# Reading a Helical Surface: A Minibinder Against a DinB Family Protein

The surface to cover is a mostly helical face of a DinB family protein from a Dehalococcoidia bacterium. It mixes an oily patch with several positively charged arginines, so a binder here needs both greasy and polar or acidic side chains. The binder is an 88-residue helical minibinder.

Target sequence: MNGEAALYFAVLRRSVEHLLRTLDGIDSEGLNWHPPVKRANSLYVLTAHTLANIERNVLHHFGGQAYDWYREEEFAARGEDSESLQEQWAQLEPKLLALLDSATAADLDSLYEHPSMGQVQGRAVLMRAVTHAREHLGQAQLTRDWWDAQANR

Starting design: MSDALDDSYREFAEFVADFAANGDFDEDDLSLYEDLANALIEIAKTVTDPSVRARIRDAAYELYERQKPIDPEIAEAYREAYELFSEQ

In silico complex, binder last:
């Protein structure tokens, strides 16, 4: 695996694993709880959006694989438990590994069309996925801590 | 083209700086710190914007200092990254 591509996979994998850890032991109410601030997302939405964003940027825009357009309603999503999200990651992780394991320096340097970034190098698409995953992880960690403090009263 | 790439490098530099300042140094993250150091070394010749280079340079030095008591070989990779980003 190319060293730069290896970093992107490692950060994505650890970010999602830490994100899923924020769901450990949570019930349905906590999973779907939106903090009482404008535009705050639930843990379910944060996790689903992160998985969708990784699939969209890494597998679809960088990797050329098909992507389901209807998943873009994920911000309104709710779930009964975290098991569906863990299953989504279990299916996504080996695809990410396979794609990034085969990525070359030339793939990273090549130009790709991206709907919001325009024409950019492959590394720019991967960097976007990485930074978005890390940002959402931070939001999820705060949201879980906030829920735990509130629910334990 | 170069504007979008510069923006991506700028966002990545902010990630590296935040990771340097606020990253956890548990044992599960040592391989991540090594991978980050190697990636910084790899991209040092492609990042040309001086403010982005300075941001990554400073973060690399902070990571060097934090890693030195933990894993000297990983820390040395960050010192190399710091020097490479200092050359411009």
């Amino acid at each position: 695996m190319n060293g730069e591509a290896a970093l992107y996979f490692a950060v994505l994998r650890r970010s999602v694993e830490h994100l899923l850890r924020t769901l450990d032991g949570i019930d349905s109410e906590g999973l779907n709880w939106h903090p009482p601030v404008k535009r705050a997302n639930s843990l379910y939405v944060l996790t689903a959006h992160t998985l969708a964003n990784i699939e969209r940027n890494v597998l679809h825009h960088f990797g050329g694989q098909a992507y389901d357009w209807y998943r873009e309603e994920e911000f309104a999503a709710r779930g009964e438990d975290s098991e569906s999200l863990q299953e989504q990651w279990a299916q996504l992780e080996p695809k990410l590994l396979a794609l990034l394991d085969s990525a070359t320096a030339a793939d990273l340097d090549s130009l790709y069309e991206h709907p919001s970034m325009g024409q950019v190098q492959g590394r720019a698409v991967l960097m976007r996925a990485v930074t978005h995953a890390r940002e959402h992880l931070g939001q999820a960690q705060l949201t879980r801590d906030w829920w735990d403090a509130q629910a334990n009263r | 083209m170069s504007d979008a790439l510069d923006d991506s490098y700028r966002e990545f530099a902010e990630f590296v700086a935040d990771f340097a300042a606020n990253g956890d140094f548990d044992e599960d993250d040592l391989s991540l710190y090594e991978d980050l150091a190697n990636a910084l070394i790899e991209i040092a010749k492609t990042v040309t914007d001086p403010s982005v280079r300075a941001r990554i340079r400073d973060a690399a030095y902070e990571l060097y200092e934090r890693q030195k008591p933990i894993d000297p070989e990983i820390a040395e990779a960050y010192r190399e990254a710091y020097e490479l980003f200092s050359e411009q």

In the starting model, the binder's Phe12, on its first helix, covers the target's Leu7, Tyr8 and Met127. Leu32 and Leu36, on the second helix, rest against the target's Val11 and Leu7. Asp28, Asp29 and Ser31 engage the target's Arg14, while Tyr9 lies against Arg123.

Everything here is computed, not measured: the structures are models, and each effect on binding is judged from how a structure prediction model rates the interface. Whether any of these designs binds is unknown. Each mutant below starts from the current lead, which at first is the starting design.

## 1. M1V/F12W/L32M/I43K

Problem: Four binder residues change. Met1 sits against the target's Leu111, Phe12 covers Leu7, Tyr8 and Met127, Leu32 meets Val11, and Ile43 grazes Glu4. What happens when three greasy side chains are swapped for other greasy ones and Ile43 becomes a lysine?

Solution: The mutant ranks lower in the prediction, and the current lead stays. The model finds no trustworthy placement for it, so no new contacts can be read. Tryptophan may be too bulky for the space Phe12 fills, but four mutations came together and none can be singled out.

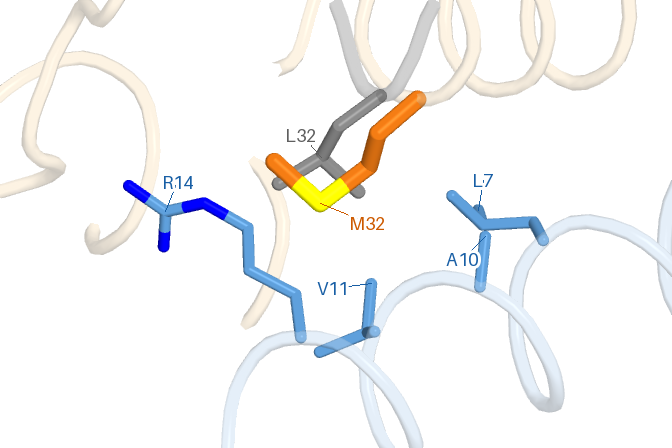
Close-up of L32M near the target's Leu7, Ala10, Val11 and Arg14, with the old side chain gray, the new one orange and target residues blue. In every panel, a dashed line is a polar contact in that particular model; a bond that most other predictions lack is treated as absent in the text.

## 2. L36N/E42R/I43T

Problem: All three mutations lie on the binder's second helix. Leu36 rests on the target's Leu7, Glu42 brushes Asn2, Gly3 and Glu4, and Ile43 skims Glu4. Can this end of the helix become more polar, with its acid turned into a base?

Solution: The prediction puts this mutant far behind, so the current lead is unchanged. Again the binder has no reliable placement. A plausible factor is Asn36, whose polar side chain is a poor match for the oily Leu7.

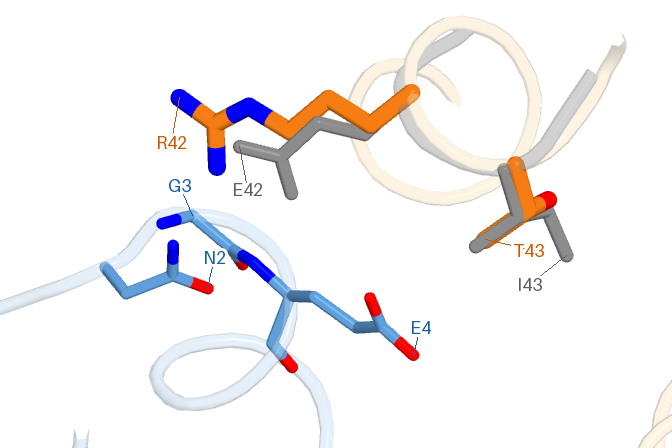
Close-up of E42R and I43T, laid onto the earlier design's pose, near the target's Asn2, Gly3 and Glu4.

## 3. F12L/D28W/D35M

Problem: Phe12 touches the target's Leu7, Tyr8 and Met127. On the second helix, Asp28 hydrogen-bonds to Arg14 through its backbone, and Asp35 lies against Leu7. Does the interface gain from leucine at 12 and greasy residues in place of two acids?

Solution: It comes out behind in the prediction, and nothing is carried forward. No dependable pose emerges. Leucine lacks the aromatic ring of Phe12 and may cover the patch less well, though the two lost acids could matter too.

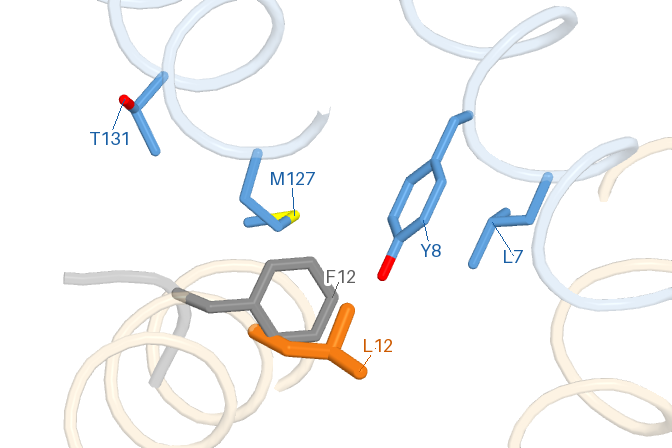
Close-up of F12L near the target's Leu7, Tyr8, Met127 and Thr131.

## 4. Y9E/F12T/F15Y

Problem: These mutations line the binder's first helix. Tyr9 lies against the target's Arg123, Phe12 covers Leu7, Tyr8 and Met127, and Phe15 only grazes Val11 and Arg134. Would an acid facing Arg123, with more polar neighbors, serve better?

Solution: Far from it, by the model's reckoning: the mutant ranks much lower and the current lead stands. Its placement is unresolved. Glu9 has a charge that could suit Arg123, so the likelier trouble is Thr12, which is small and partly polar where a large greasy ring had been.

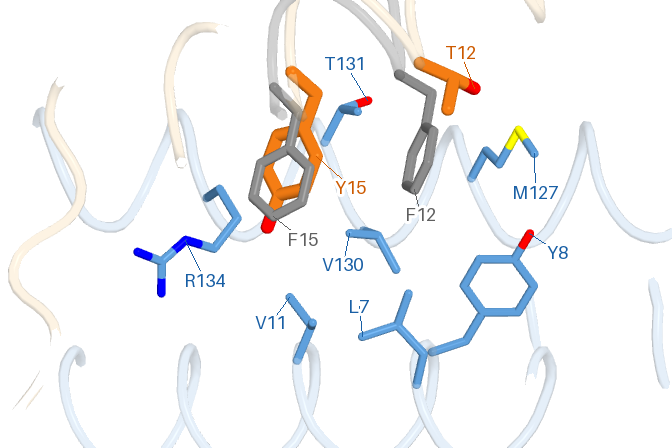
Close-up of F15Y and F12T, laid onto the earlier design's pose, near the target's Leu7, Tyr8, Val11, Met127, Val130, Thr131 and Arg134.

## 5. N22E/E34R/D35N/N38Q

Problem: Asn22, in the loop after the first helix, has no steady contact with the target, and neither do Glu34 and Asn38 on the second helix. Asp35 lies against Leu7. What follows from adding an acid at 22, a base at 34, and neutral amides at 35 and 38?

Solution: This mutant comes out far ahead in the prediction and becomes the current lead, with all four mutations carried forward. Glu22 now forms a salt bridge with the target's Arg134, Asn35 keeps its contact with Leu7, and Gln38 grazes Gly3. Arg34 still touches nothing steadily. Elsewhere, Leu5 reaches Asp109, Ser8 hydrogen-bonds to Arg123, and Phe12 adds Glu4. The new pairing of opposite charges at 22 probably helps, but the four mutations are not separated.

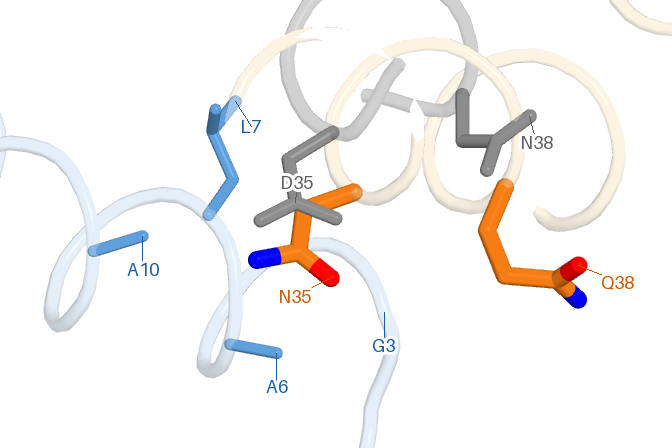
Close-up of D35N and N38Q near the target's Gly3, Ala6, Leu7 and Ala10.

## 6. A4N/L5W/F15V/Q38N

Problem: In the current lead, Ala4 brushes the target's Gln121, Leu5 rests on Asp109, Phe15 covers Leu7, Met127 and Val130, and Gln38 grazes Gly3. How does the binder take a polar residue at 4, a large ring at 5, a smaller greasy residue at 15 and a shorter amide at 38?

Solution: Badly, according to the model: it ranks far lower, and the current lead remains. No pose can be trusted. Valine is much smaller than phenylalanine and may leave the greasy patch underfilled, although any of the four could contribute.

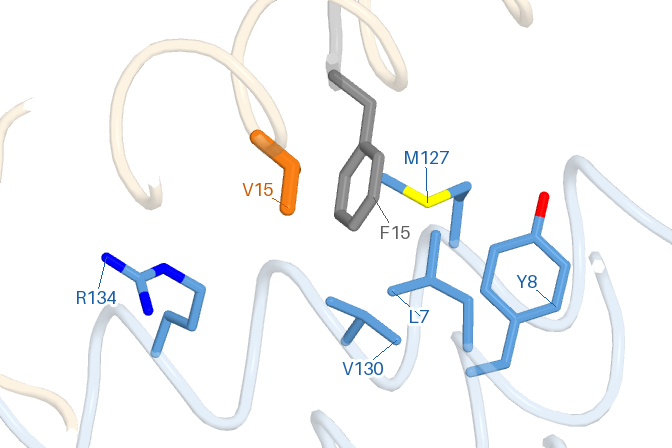
Close-up of F15V near the target's Leu7, Tyr8, Met127, Val130 and Arg134.

## 7. F19Y/D26E/L36K

Problem: Phe19, late in the first helix, skims the target's Val11 and Arg134. Asp26, in the loop, brushes Arg14, and Leu36 rests on Leu7. Can the binder accept a hydroxyl at 19, a longer acid at 26 and a positive charge at 36?

Solution: The predicted ranking drops a long way, and the current lead is kept. The binder's position is left uncertain. Lys36 probably weighs most, since it sets a charge against an oily leucine.

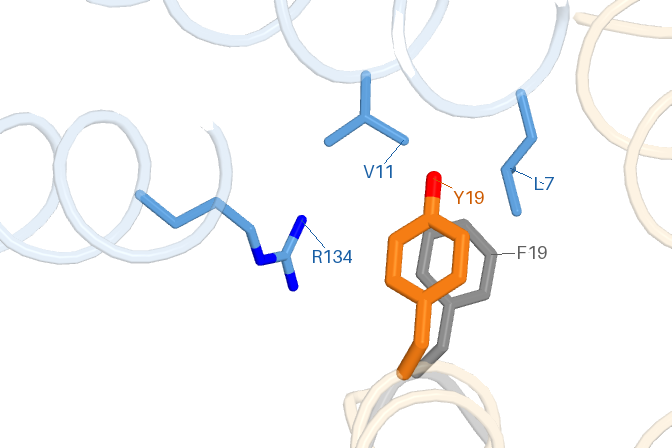
Close-up of F19Y, laid onto the earlier design's pose, near the target's Leu7, Val11 and Arg134.

## 8. S8A/F12L/Q38N

Problem: Ser8 touches the target's Gln121 and Arg123 and hydrogen-bonds to the latter. Phe12 covers Glu4, Leu7, Tyr8 and Met127, while Gln38 grazes Gly3. Are slightly smaller side chains enough at all three places?

Solution: The mutant falls far behind in the prediction, so the current lead holds. There is no firm pose to examine. As in the earlier mutant with F12L, the missing aromatic ring may cost coverage, but Ser8 and Gln38 changed as well.

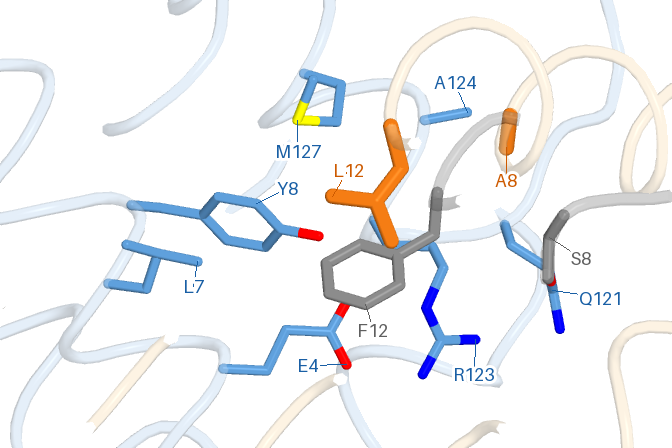
Close-up of F12L and S8A near the target's Glu4, Leu7, Tyr8, Gln121, Arg123, Ala124 and Met127.

## 9. F25W/N35E/E42S

Problem: Phe25, in the loop, has no steady contact with the target. Asn35 lies against Leu7, and the side chain of Glu42 hydrogen-bonds to the backbone of Gly3. What if 25 gets a bigger ring, 35 an acid and 42 a short hydroxyl?

Solution: It ranks far lower in the prediction, and the current lead does not change. This time the contacts are readable. Trp25 still touches nothing steadily and Glu35 stays against Leu7, but Ser42 merely grazes Gly3 and Glu4, and Phe12 loses Glu4. Serine is shorter than glutamate, so the lost hydrogen bond may be part of the cost.

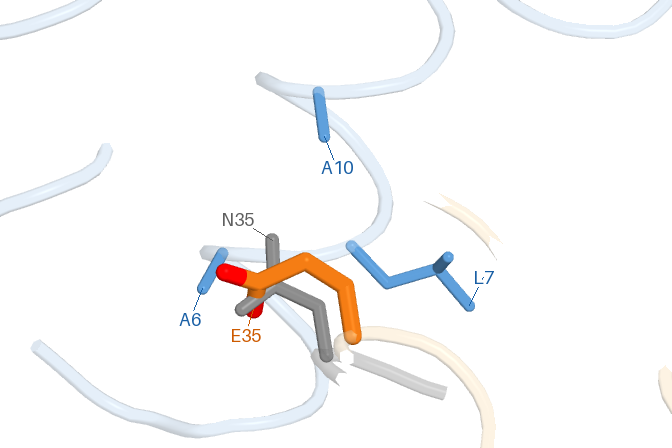
Close-up of N35E near the target's Ala6, Leu7 and Ala10.

## 10. F12Q/F15Y/D28E/I43L

Problem: Phe12 covers the target's Glu4, Leu7, Tyr8 and Met127, and Phe15 covers Leu7, Met127 and Val130. Asp28 brushes Arg14, and Ile43 skims Glu4. Does a more polar first helix work alongside two conservative swaps on the second?

Solution: Not in the model's view: the mutant is well behind, and the current lead carries on. The placement is too uncertain to describe. Gln12 is the plainest suspect, being polar where the target offers mostly greasy surface.

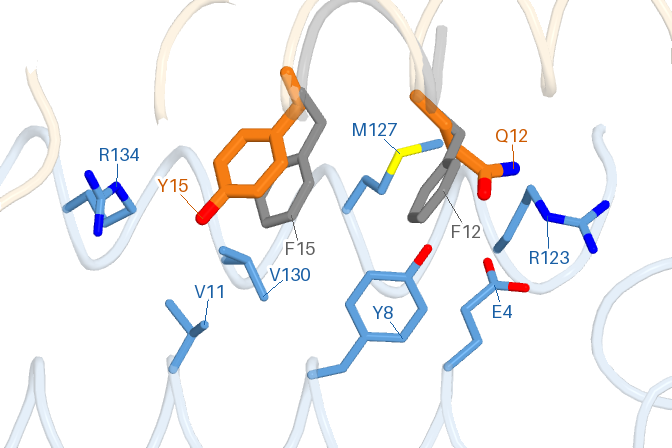
Close-up of F15Y and F12Q, laid onto the earlier design's pose, near the target's Glu4, Tyr8, Val11, Arg123, Met127, Val130 and Arg134.

## 11. F15M/F25Y/L32W

Problem: Phe15 covers Leu7, Met127 and Val130 of the target. Phe25 makes no steady contact, and Leu32 rests on Ala10, Val11 and Arg14. Can a flexible greasy chain at 15 and a large ring at 32 hold the same surface?

Solution: The prediction ranks this mutant far lower, and the current lead survives. The whole binder shifts. Met15 now meets Val130 and Arg134, and Trp32 keeps only Val11. Ser8 moves onto Ala124 and Met127, losing Gln121 and its hydrogen bond to Arg123; Tyr9 gains Met127, and Leu5 loses Asp109. Tryptophan's bulk at 32 may force the shift, though F15M could share the blame.

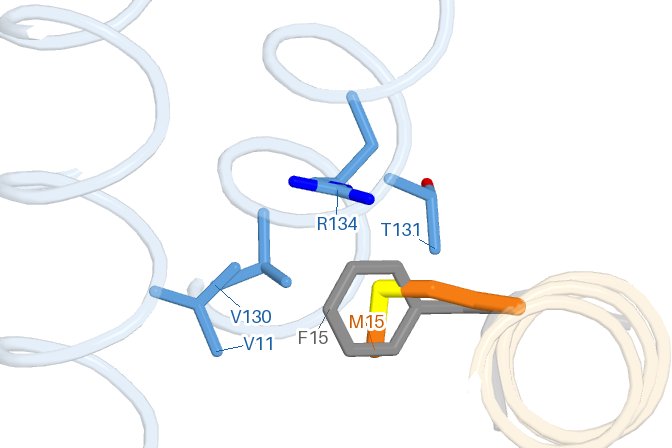
Close-up of F15M, with the old binder laid onto the new pose, near the target's Val11, Val130, Thr131 and Arg134.

## 12. L5A/F15L/F19L

Problem: Three first-helix residues change. Leu5 rests on the target's Asp109, Phe15 covers Leu7, Met127 and Val130, and Phe19 skims Val11 and Arg134. Is a slimmer helix an advantage?

Solution: The mutant comes out ahead in the prediction and is the new current lead, keeping all three mutations. Leu15 touches Met127, Val130 and Arg134, Ala5 only grazes Gln121, and Leu19 skims Val11, Arg14 and Arg134. Glu22 adds a salt bridge with Arg14. There are losses too: Ser8 gives up Gln121 and its hydrogen bond to Arg123, and Phe12 gives up Glu4. Smaller side chains may let the helix sit better, but the contacts do not settle which one matters.

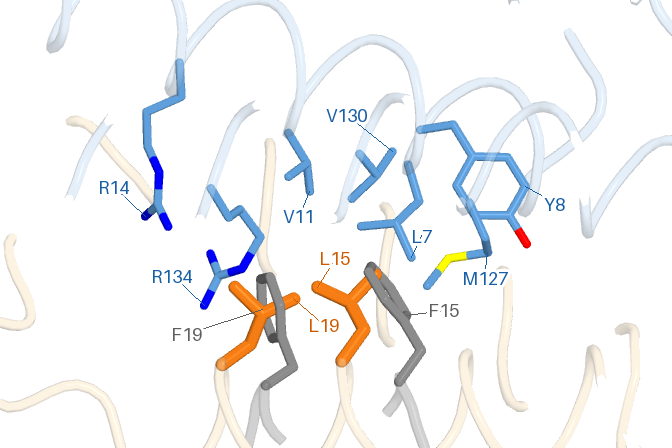
Close-up of F15L and F19L near the target's Leu7, Tyr8, Val11, Arg14, Met127, Val130 and Arg134.

## 13. A4L/I43T/R79L

Problem: Ala4 brushes the target's Gln121, Ile43 skims Glu4, and Arg79, on the fourth helix, has no steady contact. What do a larger greasy residue at 4, a small hydroxyl at 43 and a leucine at 79 bring?

Solution: This one ranks higher in the prediction and takes over as the current lead, with its three mutations retained. Leu4 now rests on the target's Leu111, a greasy pairing that plausibly helps. Thr43 still skims Glu4, and Leu79 remains without steady contact. Nearby, Glu11 gains Met127 and Leu15 gains Tyr8 while losing Met127 and Arg134; Phe12 keeps Met127 but loses Leu7.

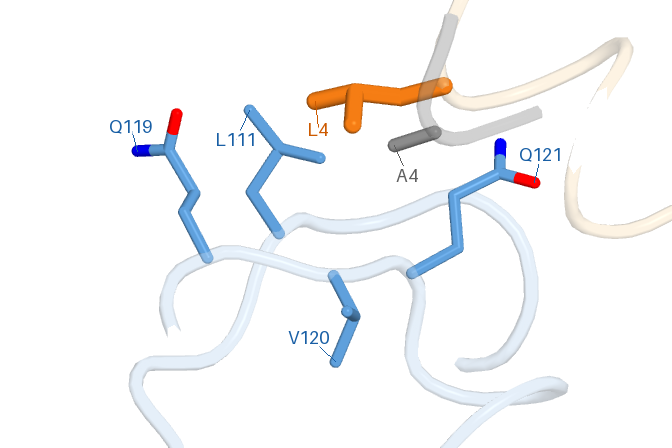
Close-up of A4L near the target's Leu111, Gln119, Val120 and Gln121.

## 14. A5V/D18Q/E22A

Problem: Ala5 grazes the target's Gln121, Asp18 brushes Arg134, and Glu22 forms salt bridges with Arg14 and Arg134. Can better contacts at 5 and 18 make up for an alanine at 22?

Solution: The mutant comes out behind in the prediction, and the current lead stays in place. Val5 does settle against Gln121, and Gln18 hydrogen-bonds to Arg134, yet Ala22 has no steady contact. Alanine carries no charge, so losing both salt bridges probably outweighs the gains.

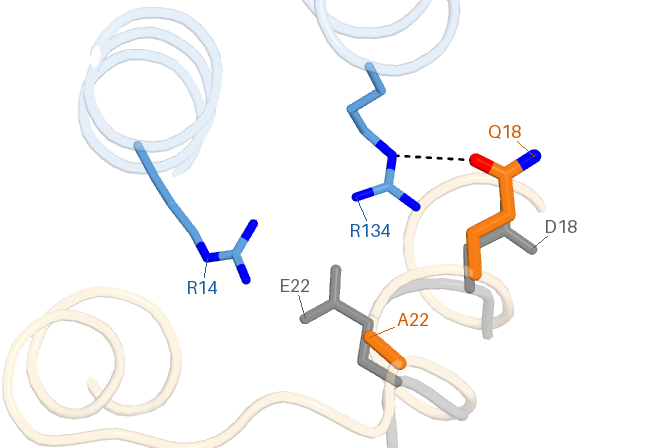
Close-up of E22A and D18Q near the target's Arg14 and Arg134.

## 15. M1Y/L32Q/L36F

Problem: Met1 skims the target's Leu111, Leu32 rests on Ala10, Val11 and Arg14, and Leu36 lies against Leu7. Will the binder tolerate rings at 1 and 36 and an amide at 32?

Solution: The model places it far behind, and the current lead is unaltered. No pose is secure enough to read. Gln32 likely hurts, putting a polar group against Ala10 and Val11, but its effect is not isolated.

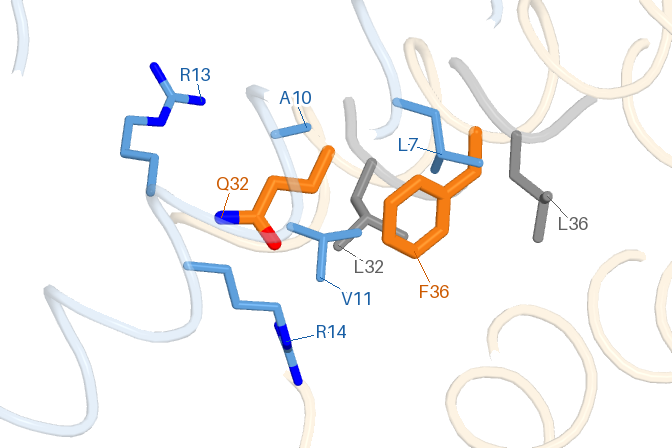
Close-up of L32Q and L36F near the target's Leu7, Ala10, Val11, Arg13 and Arg14.

## The best design

The overall best is the mutant from section 13, which also carries the mutations from sections 5 and 12. It ranks far higher than the starting design in the prediction, with a confidently modelled interface.

Final design: MSDLADDSYREFAELVADLAAEGDFDEDDLSLYRNLAQALIETAKTVTDPSVRARIRDAAYELYERQKPIDPEIAEAYLEAYELFSEQ

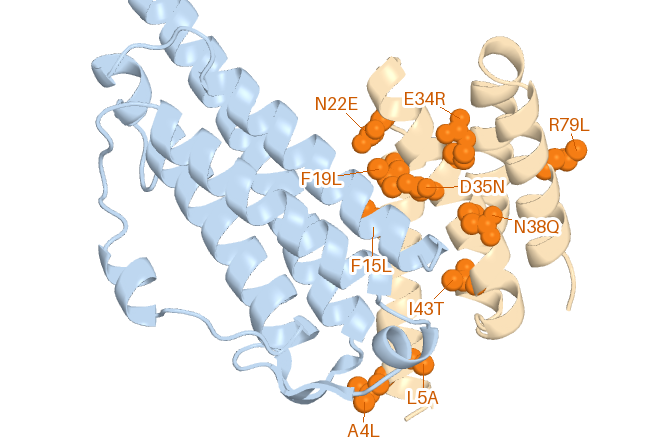
The whole final complex, with the target pale blue, the binder pale orange and the side chains that differ from the start shown as orange spheres.

## What this target wants from a binder

The predictions favor a greasy core flanked by acids. On the second helix, Leu32 and Leu36 cover the target's Ala10, Val11 and Leu7. Every replacement tried there, whether polar, charged or bulkier, sits in a mutant that ranks lower, though always with other mutations. Phe12 shows the same pattern: tryptophan, leucine, threonine and glutamine all appear in losing mutants. Position 15 is best served by leucine so far, with valine, methionine and tyrosine all in mutants that fall behind. Near the start of the first helix, leucine at 4 suits the target's Leu111, while position 5 seems content with a small alanine.

Around that core, the target's arginines call for negative charge. Glu22 pairs with Arg14 and Arg134; it arrives in a mutant that ranks higher and leaves in one that ranks lower. Asp29 pairs with Arg14 and Asp28 with Arg21, and Glu42 holds the backbone of Gly3. Ser8 and Tyr9 engage Arg123. At 35, next to Leu7, neutral asparagine is the favored choice so far.

What to avoid, on this evidence, is polar or charged groups against Leu7 and Val11, oversized rings at 32, and the loss of the acid at 22. Some positions stay open: I43T appears in both a losing and a winning mutant, so it says little by itself. Most of these lessons come from mutations made together, and single changes would be the way to test them.